The target was a DUF5348 domain-containing protein. Its binding site consisted mostly of strand residues, with a connecting loop and part of a neighbouring helix, and the binder was a helical miniprotein of 84 residues. All structures and binding effects here were predicted by computation, not measured in experiments.

Target sequence: MIIGIEKLSKEQKDLMFRTNELHTKCVGNDYKDGMKITKVWLDENNTVCVKLRNGEWYHYYENDTWA

Starting binder: GVERRAREMVEALSPEQREALRAYVRRVLGGAEVGKLSPREVVRLANRAISFNPHLSLEEKLPAHQHFDASPEFAREFLKILLQ

Backbone model:
């Protein structure tokens, strides 16, 4: 269950999952479970933002990068 | 150490990559000091500079994100050296 996922377009959902997969590949195996998305929203620029199980949040950008 | 690794990363950038990163960081920071940014602020600034650099490929961007996310200290040193 990802809170807020119903607010995203199909393209935004695809971006969210694709970028999260790349992001998760960048952490060690012991940390991968913490990378699961718990909440998603759109900021004032319509950028996809995610809250992760580890408590951190990020912008996920259209070029498959994050900050 | 952290400073040496950060310097190596800056020095591995092409001139175009380095200048685009520097310009982005200076524009966002204005006159603020990198040393006064919180750990979260410094990591986010470094990652945004990488994300929006038109001269870096995705394969070049992702390792930088990984290093910055893992170490705010590394991200801070990278930005300090970048702005020298």
């Amino acid at each position: 269950m990802i809170i807020g996922i119903e607010k995203l377009s199909k393209e935004q959902k695809d971006l969210m999952f694709r970028t999260n997969e790349l992001h998760t590949k960048c952490v060690g195996n012991d940390y991968k479970d913490g990378m699961k998305i718990t909440k998603v929203w759109l900021d004032e620029n319509n950028t996809v933002c995610v809250k992760l199980r580890n408590g951190e949040w990020y912008h996920y950008y259209e070029n498959d990068t994050w900050a | 150490g952290v400073e040496r690794r950060a310097r190596e990363m800056v020095e591995a950038l092409s001139p175009e990559q380095r200048e685009a990163l520097r310009a982005y960081v200076r524009r966002v920071l204005g006159g603020a000091e990198v040393g006064k940014l919180s750990p979260r602020e410094v990591v986010r600034l470094a990652n945004r500079a990488i994300s929006f650099n038109p001269h870096l490929s995705l394969e070049e961007k992702l390792p930088a994100h990984q290093h910055f996310d893992a170490s705010p200290e590394f991200a801070r040193e990278f930005l300090k050296i970048l702005l020298q």

Two binder helices met the site. Helix 3 placed R40, R44, N47, R48, S51 and F52 along the target's E56–A67 stretch. Helix 4 brought L58, K61, L62, H65, Q66 and D69 against target D64, T65, W66 and C26. Each variant was made from, and compared with, the best design so far, called the baseline.

## Variant 1: R44→A/K61→M

R44→A/K61→M was predicted to diminish binding sharply, and no reliable complex emerged. Binder R44 had lain against target W57 and A67, hydrogen-bonding to both backbones, while binder K61 rested on target T65. Alanine cannot supply those bonds, but the loss could not be assigned to either mutation alone.

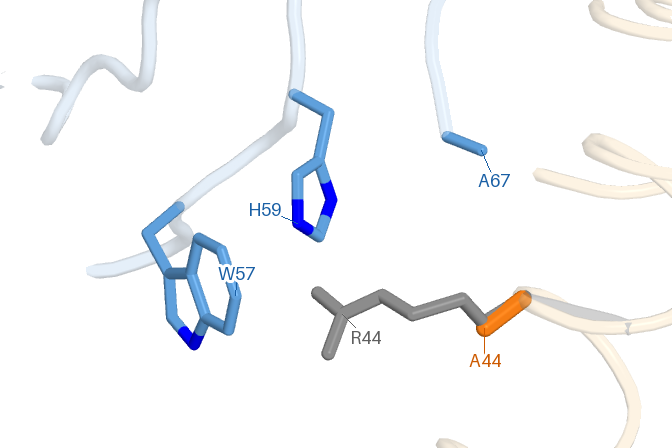
R44→A overlaid on the baseline pose, with the old side chain in gray, the new one in orange, and target W57, H59 and A67 in blue. These views use one predicted model apiece and draw its polar contacts as dashes; only those that persist from model to model count as bonds in the text.

## Variant 2: V43→R

V43→R, in helix 3, gave a large predicted boost to binding. Valine had made no lasting contact with the target. Arginine formed a salt bridge with target E56, hydrogen-bonded to the W57 backbone and leaned against Y58. Its length and positive charge probably let it reach an acidic, aromatic patch that valine could not. This became the baseline.

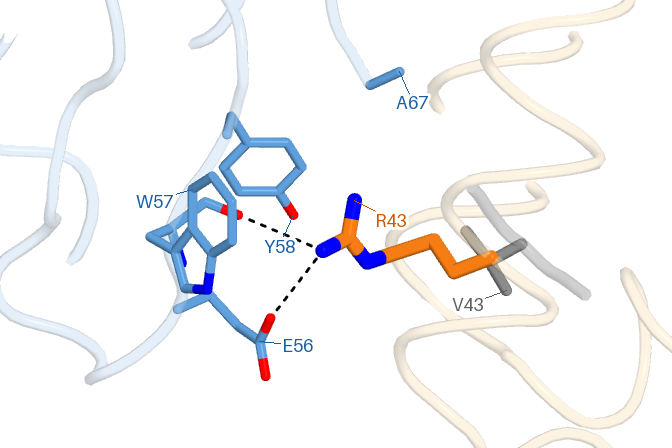
V43→R beside target E56, W57, Y58 and A67.

## Variant 3: R43→A/H65→Q

Predicted binding diminished greatly with R43→A/H65→Q, and the binder could not be placed with confidence. Alanine removed the side chain that paired with target E56. Glutamine replaced a histidine that had touched target T65 and W66 and hydrogen-bonded to the W66 backbone. Either mutation could have contributed.

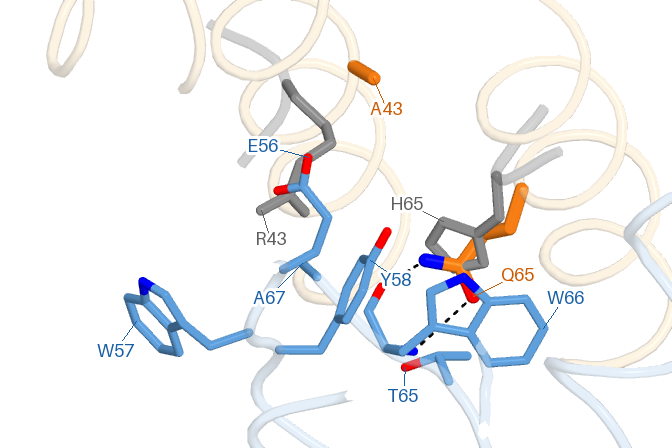
R43→A/H65→Q with target E56, W57, Y58, T65 and W66.

## Variant 4: K61→R

K61→R was predicted to diminish binding severely, although it kept the positive charge. Lysine had sat against target T65, whereas arginine only grazed T65 and N63. Binder L58 also lost its contact with target D64, suggesting that arginine's broader tip fitted poorly and unsettled this end of helix 4.

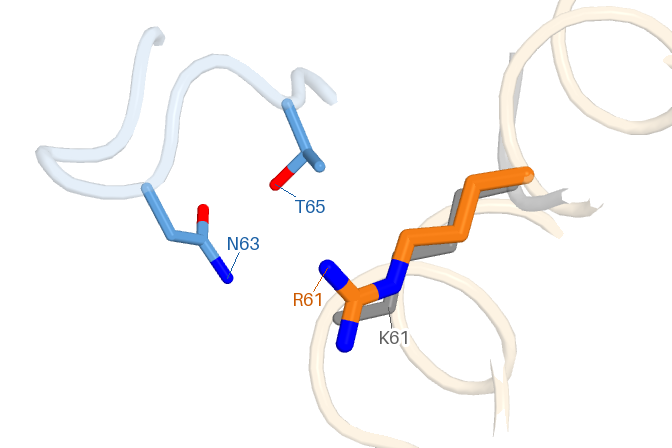
K61→R near target N63 and T65.

## Variant 5: R43→M

With R43→M, computed binding was much diminished, and the model found no dependable arrangement. Methionine is long and flexible, but it cannot reproduce arginine's salt bridge to target E56 or its hydrogen bond to the W57 backbone. Reach without charge or a hydrogen-bond donor appeared insufficient.

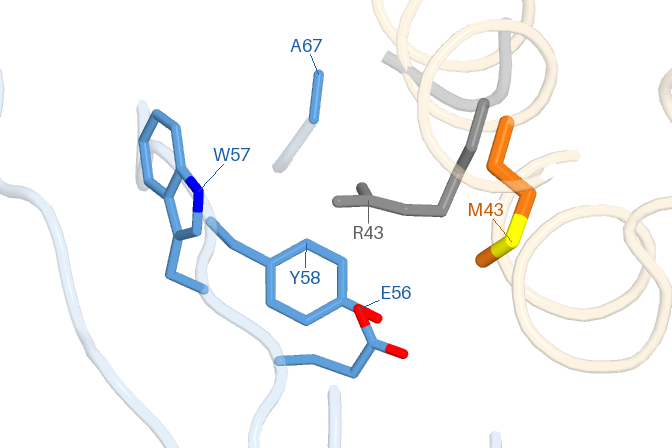
R43→M alongside target E56, W57 and Y58.

## Variant 6: Q66→F

Q66→F, in helix 4, strongly diminished predicted binding. Glutamine had touched target C26 and hydrogen-bonded to its backbone. Phenylalanine contacted both C26 and V27 but made no such bond. A rigid, nonpolar ring may have suited this edge of the target helix less well than a flexible chain with a polar tip.

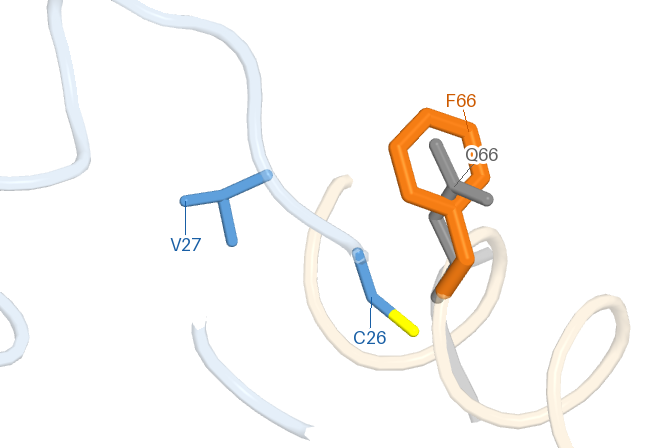
Q66→F next to target C26 and V27.

## Variant 7: L62→I/Q66→K

Together, L62→I/Q66→K were predicted to boost binding, and both were carried forward. Isoleucine kept leucine's hydrophobic contact with target W66. Lysine stayed against target C26 without glutamine's backbone hydrogen bond, so that bond seemed dispensable in this pairing. The contacts did not explain the gain, and neither mutation was tested alone.

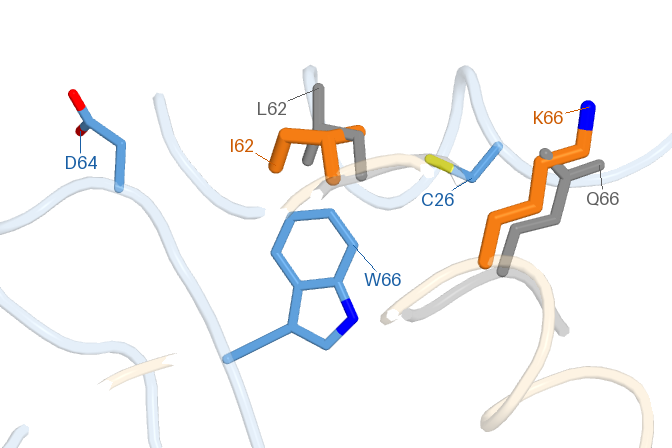
L62→I/Q66→K with target C26, D64 and W66.

## Variant 8: D69→F

Binding was predicted to diminish steeply with D69→F, which left the bound position uncertain. In the baseline, binder D69 hydrogen-bonded to target H23 and W66 and touched Y58. Aspartate can accept hydrogen bonds from histidine and tryptophan ring NH groups, a role that the bulkier phenylalanine presumably could not fill.

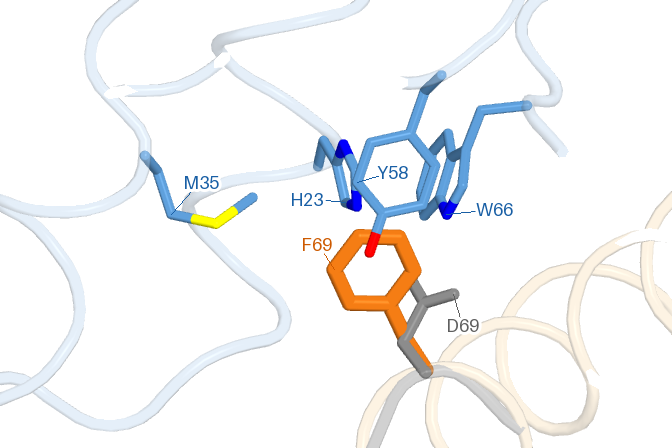
D69→F overlaid on the baseline pose, with target H23, M35, Y58 and W66.

## Variant 9: S51→T

S51→T added just a methyl group, yet it greatly diminished predicted binding and yielded no convincing complex. Serine had nestled against target Y61 and hydrogen-bonded to T65 and the W66 backbone, while its own backbone bonded to target N63. So closely surrounded a position may have had no room for a branch.

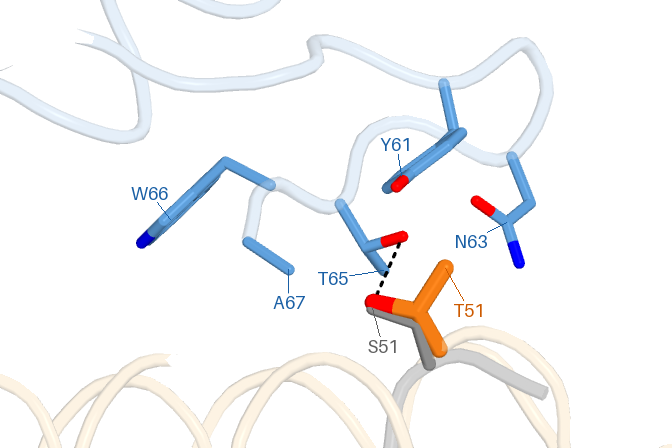
S51→T among target Y61, N63, T65 and W66.

## Variant 10: N47→M

N47→M was predicted to diminish binding by a wide margin. Methionine retained asparagine's contact with target A67 and also reached Y58, which gained a hydrogen bond from binder D69. However, binder R43, R44 and R48 lost their packing against target Y58, H59 and A67, respectively. The longer side chain probably made its new contact at the expense of its neighbours.

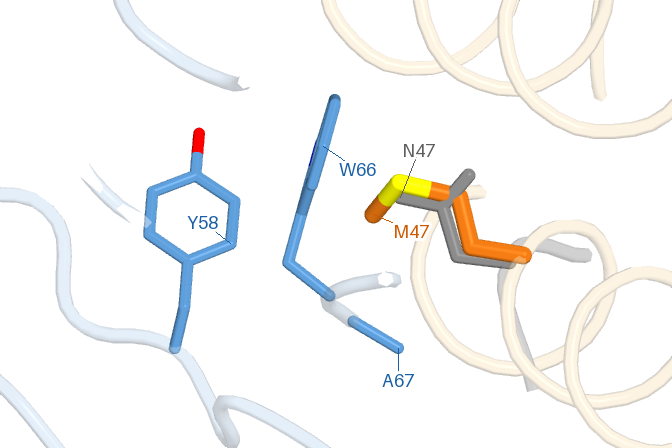
N47→M beside target Y58, W66 and A67.

## Variant 11: N47→V/S51→F

The pair N47→V/S51→F left predicted binding heavily diminished, with no trustworthy placement of the binder. Valine put a branched side chain where asparagine had met target A67, and phenylalanine removed the serine hydroxyl near target T65 and W66. Crowding was plausible, though this variant could not separate the two effects.

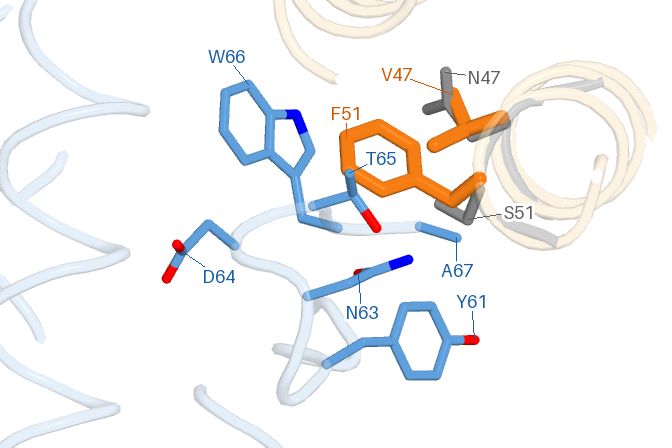
N47→V/S51→F overlaid on the baseline pose, with target Y61, N63, T65, W66 and A67.

## Variant 12: P63→A

A predicted boost to binding followed P63→A, which joined the baseline. Neither residue made persistent contact with the target, so the contacts offered no explanation. Proline lacks a backbone NH and can distort helices, whereas alanine favors them. The mutation may therefore have steadied helix 4, which carried much of the interface.

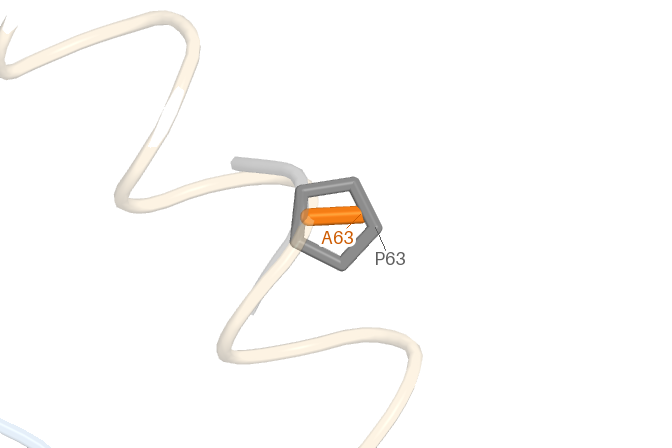
P63→A in the binder, with no target residue close enough to be drawn.

## Variant 13: N47→V

On its own, N47→V was enough to diminish predicted binding sharply, leaving no well-defined complex. Asparagine's contact with target A67 had looked modest and did not account for so large a loss. Since methionine also fared badly, the position may have needed asparagine's particular shape or polarity.

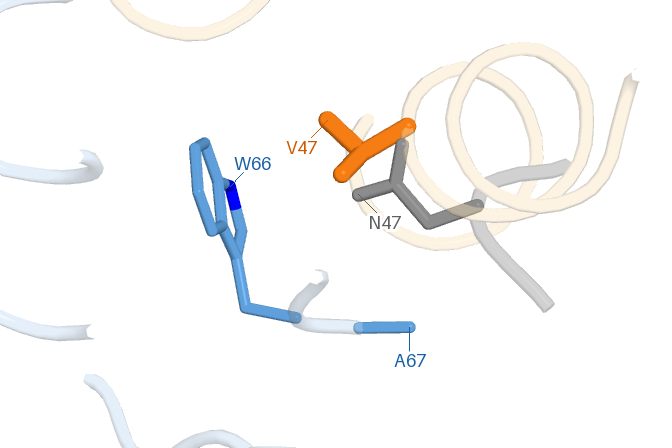
N47→V near target W66 and A67.

## Variant 14: K61→S

K61→S was predicted to diminish binding. The short serine scarcely reached target T65, against which lysine had packed. Taken with the arginine result, this suggested that the contact depended on a side chain both long and slender.

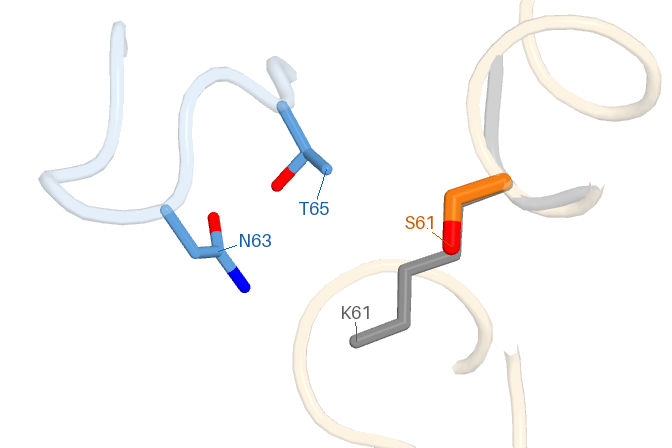
K61→S with target N63 and T65.

## Variant 15: H65→Q

Modelled binding diminished with H65→Q alone. Glutamine preserved both the packing against target W66 and the hydrogen bond to its backbone, but it no longer touched T65. Binder R48 also came away from target A67. Histidine's flat ring probably supplied a fit that hydrogen bonding alone could not replace.

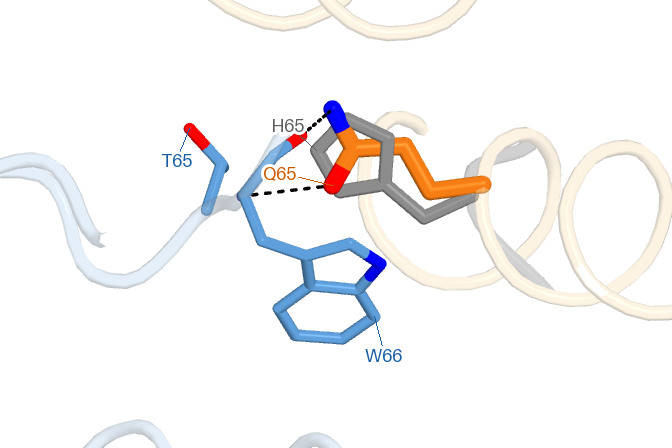
H65→Q next to target T65 and W66.

## Variant 16: S51→N

For S51→N, the prediction was greatly diminished binding, without a credible bound structure. Asparagine can form hydrogen bonds, but it is larger than the serine that had fitted among target Y61, N63, T65 and W66. As with threonine, polarity apparently could not compensate for extra bulk.

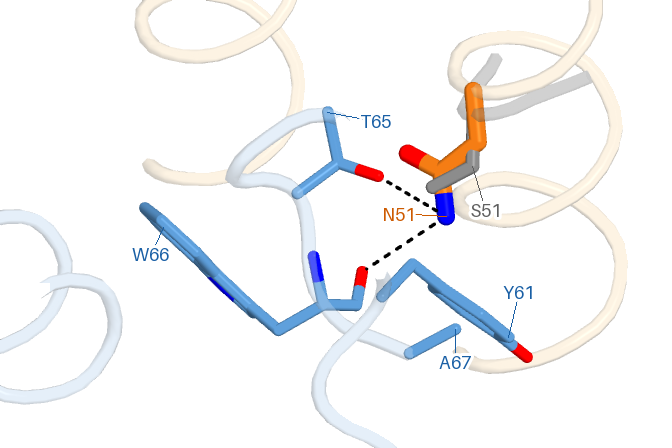
S51→N among target Y61, T65, W66 and A67.

## Variant 17: D69→F

D69→F, now on the baseline carrying P63→A, was again predicted to diminish binding severely. This time a complex could be modelled. Phenylalanine lay against target V27, the hydrogen bonds to target H23 and W66 were gone, and binder R43 lost contact with target Y58. The hydrophobic contact seemed a poor exchange for aspartate's polar ones.

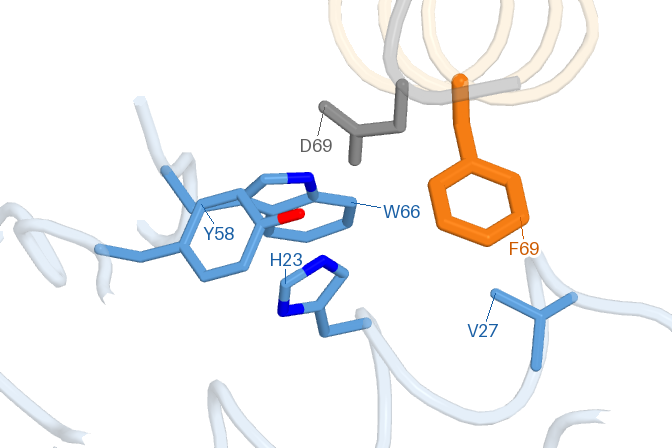
D69→F beside target H23, V27, Y58 and W66.

## The final design

The best design overall was variant 12, carrying V43→R/L62→I/P63→A/Q66→K. Together these mutations were predicted to boost binding greatly over the start, and the interface was modelled with confidence.

Final binder: GVERRAREMVEALSPEQREALRAYVRRVLGGAEVGKLSPREVRRLANRAISFNPHLSLEEKIAAHKHFDASPEFAREFLKILLQ

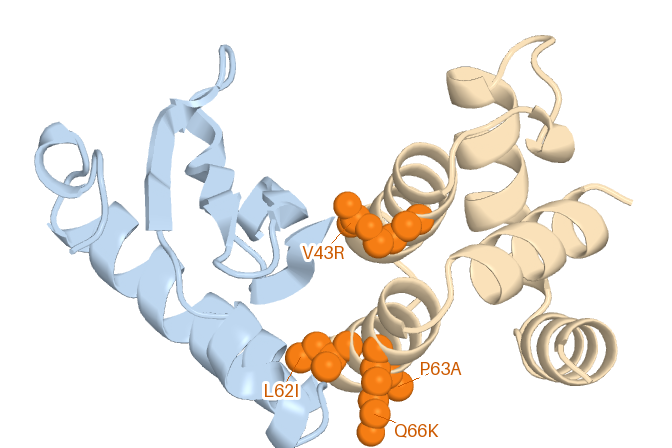
The whole final complex, with the target in pale blue, the binder in pale orange and the side chains that differ from the start as orange spheres.

## What this target wants

On binder helix 3, the predictions favored arginines along the target's strands. R40 and R43 paired with target E56, R44 bonded to the backbones of target W57 and A67, and R48 bonded to target H59 and Y61. Of these, only position 43 was tested alone, and arginine outperformed both valine and methionine. The same helix did best with compact polar residues at two positions: asparagine at 47 and serine at 51.

On binder helix 4, the predictions favored lysine at 61 against target T65, histidine at 65 against target T65 and W66, and aspartate at 69 bridging target H23 and W66. Isoleucine at 62 and lysine at 66 were favored as a pair, and alanine was preferred to proline at 63. Binder F52 and L58 added packing against target Y61 and D64, respectively, but were never varied.

The predictions argued against enlarging binder S51, putting hydrophobic residues at 43 or 47, or placing phenylalanine at 66 or 69. Even conservative swaps such as K61→R and S51→T were costly, so the favored side chains appeared to need a matching shape as well as matching chemistry.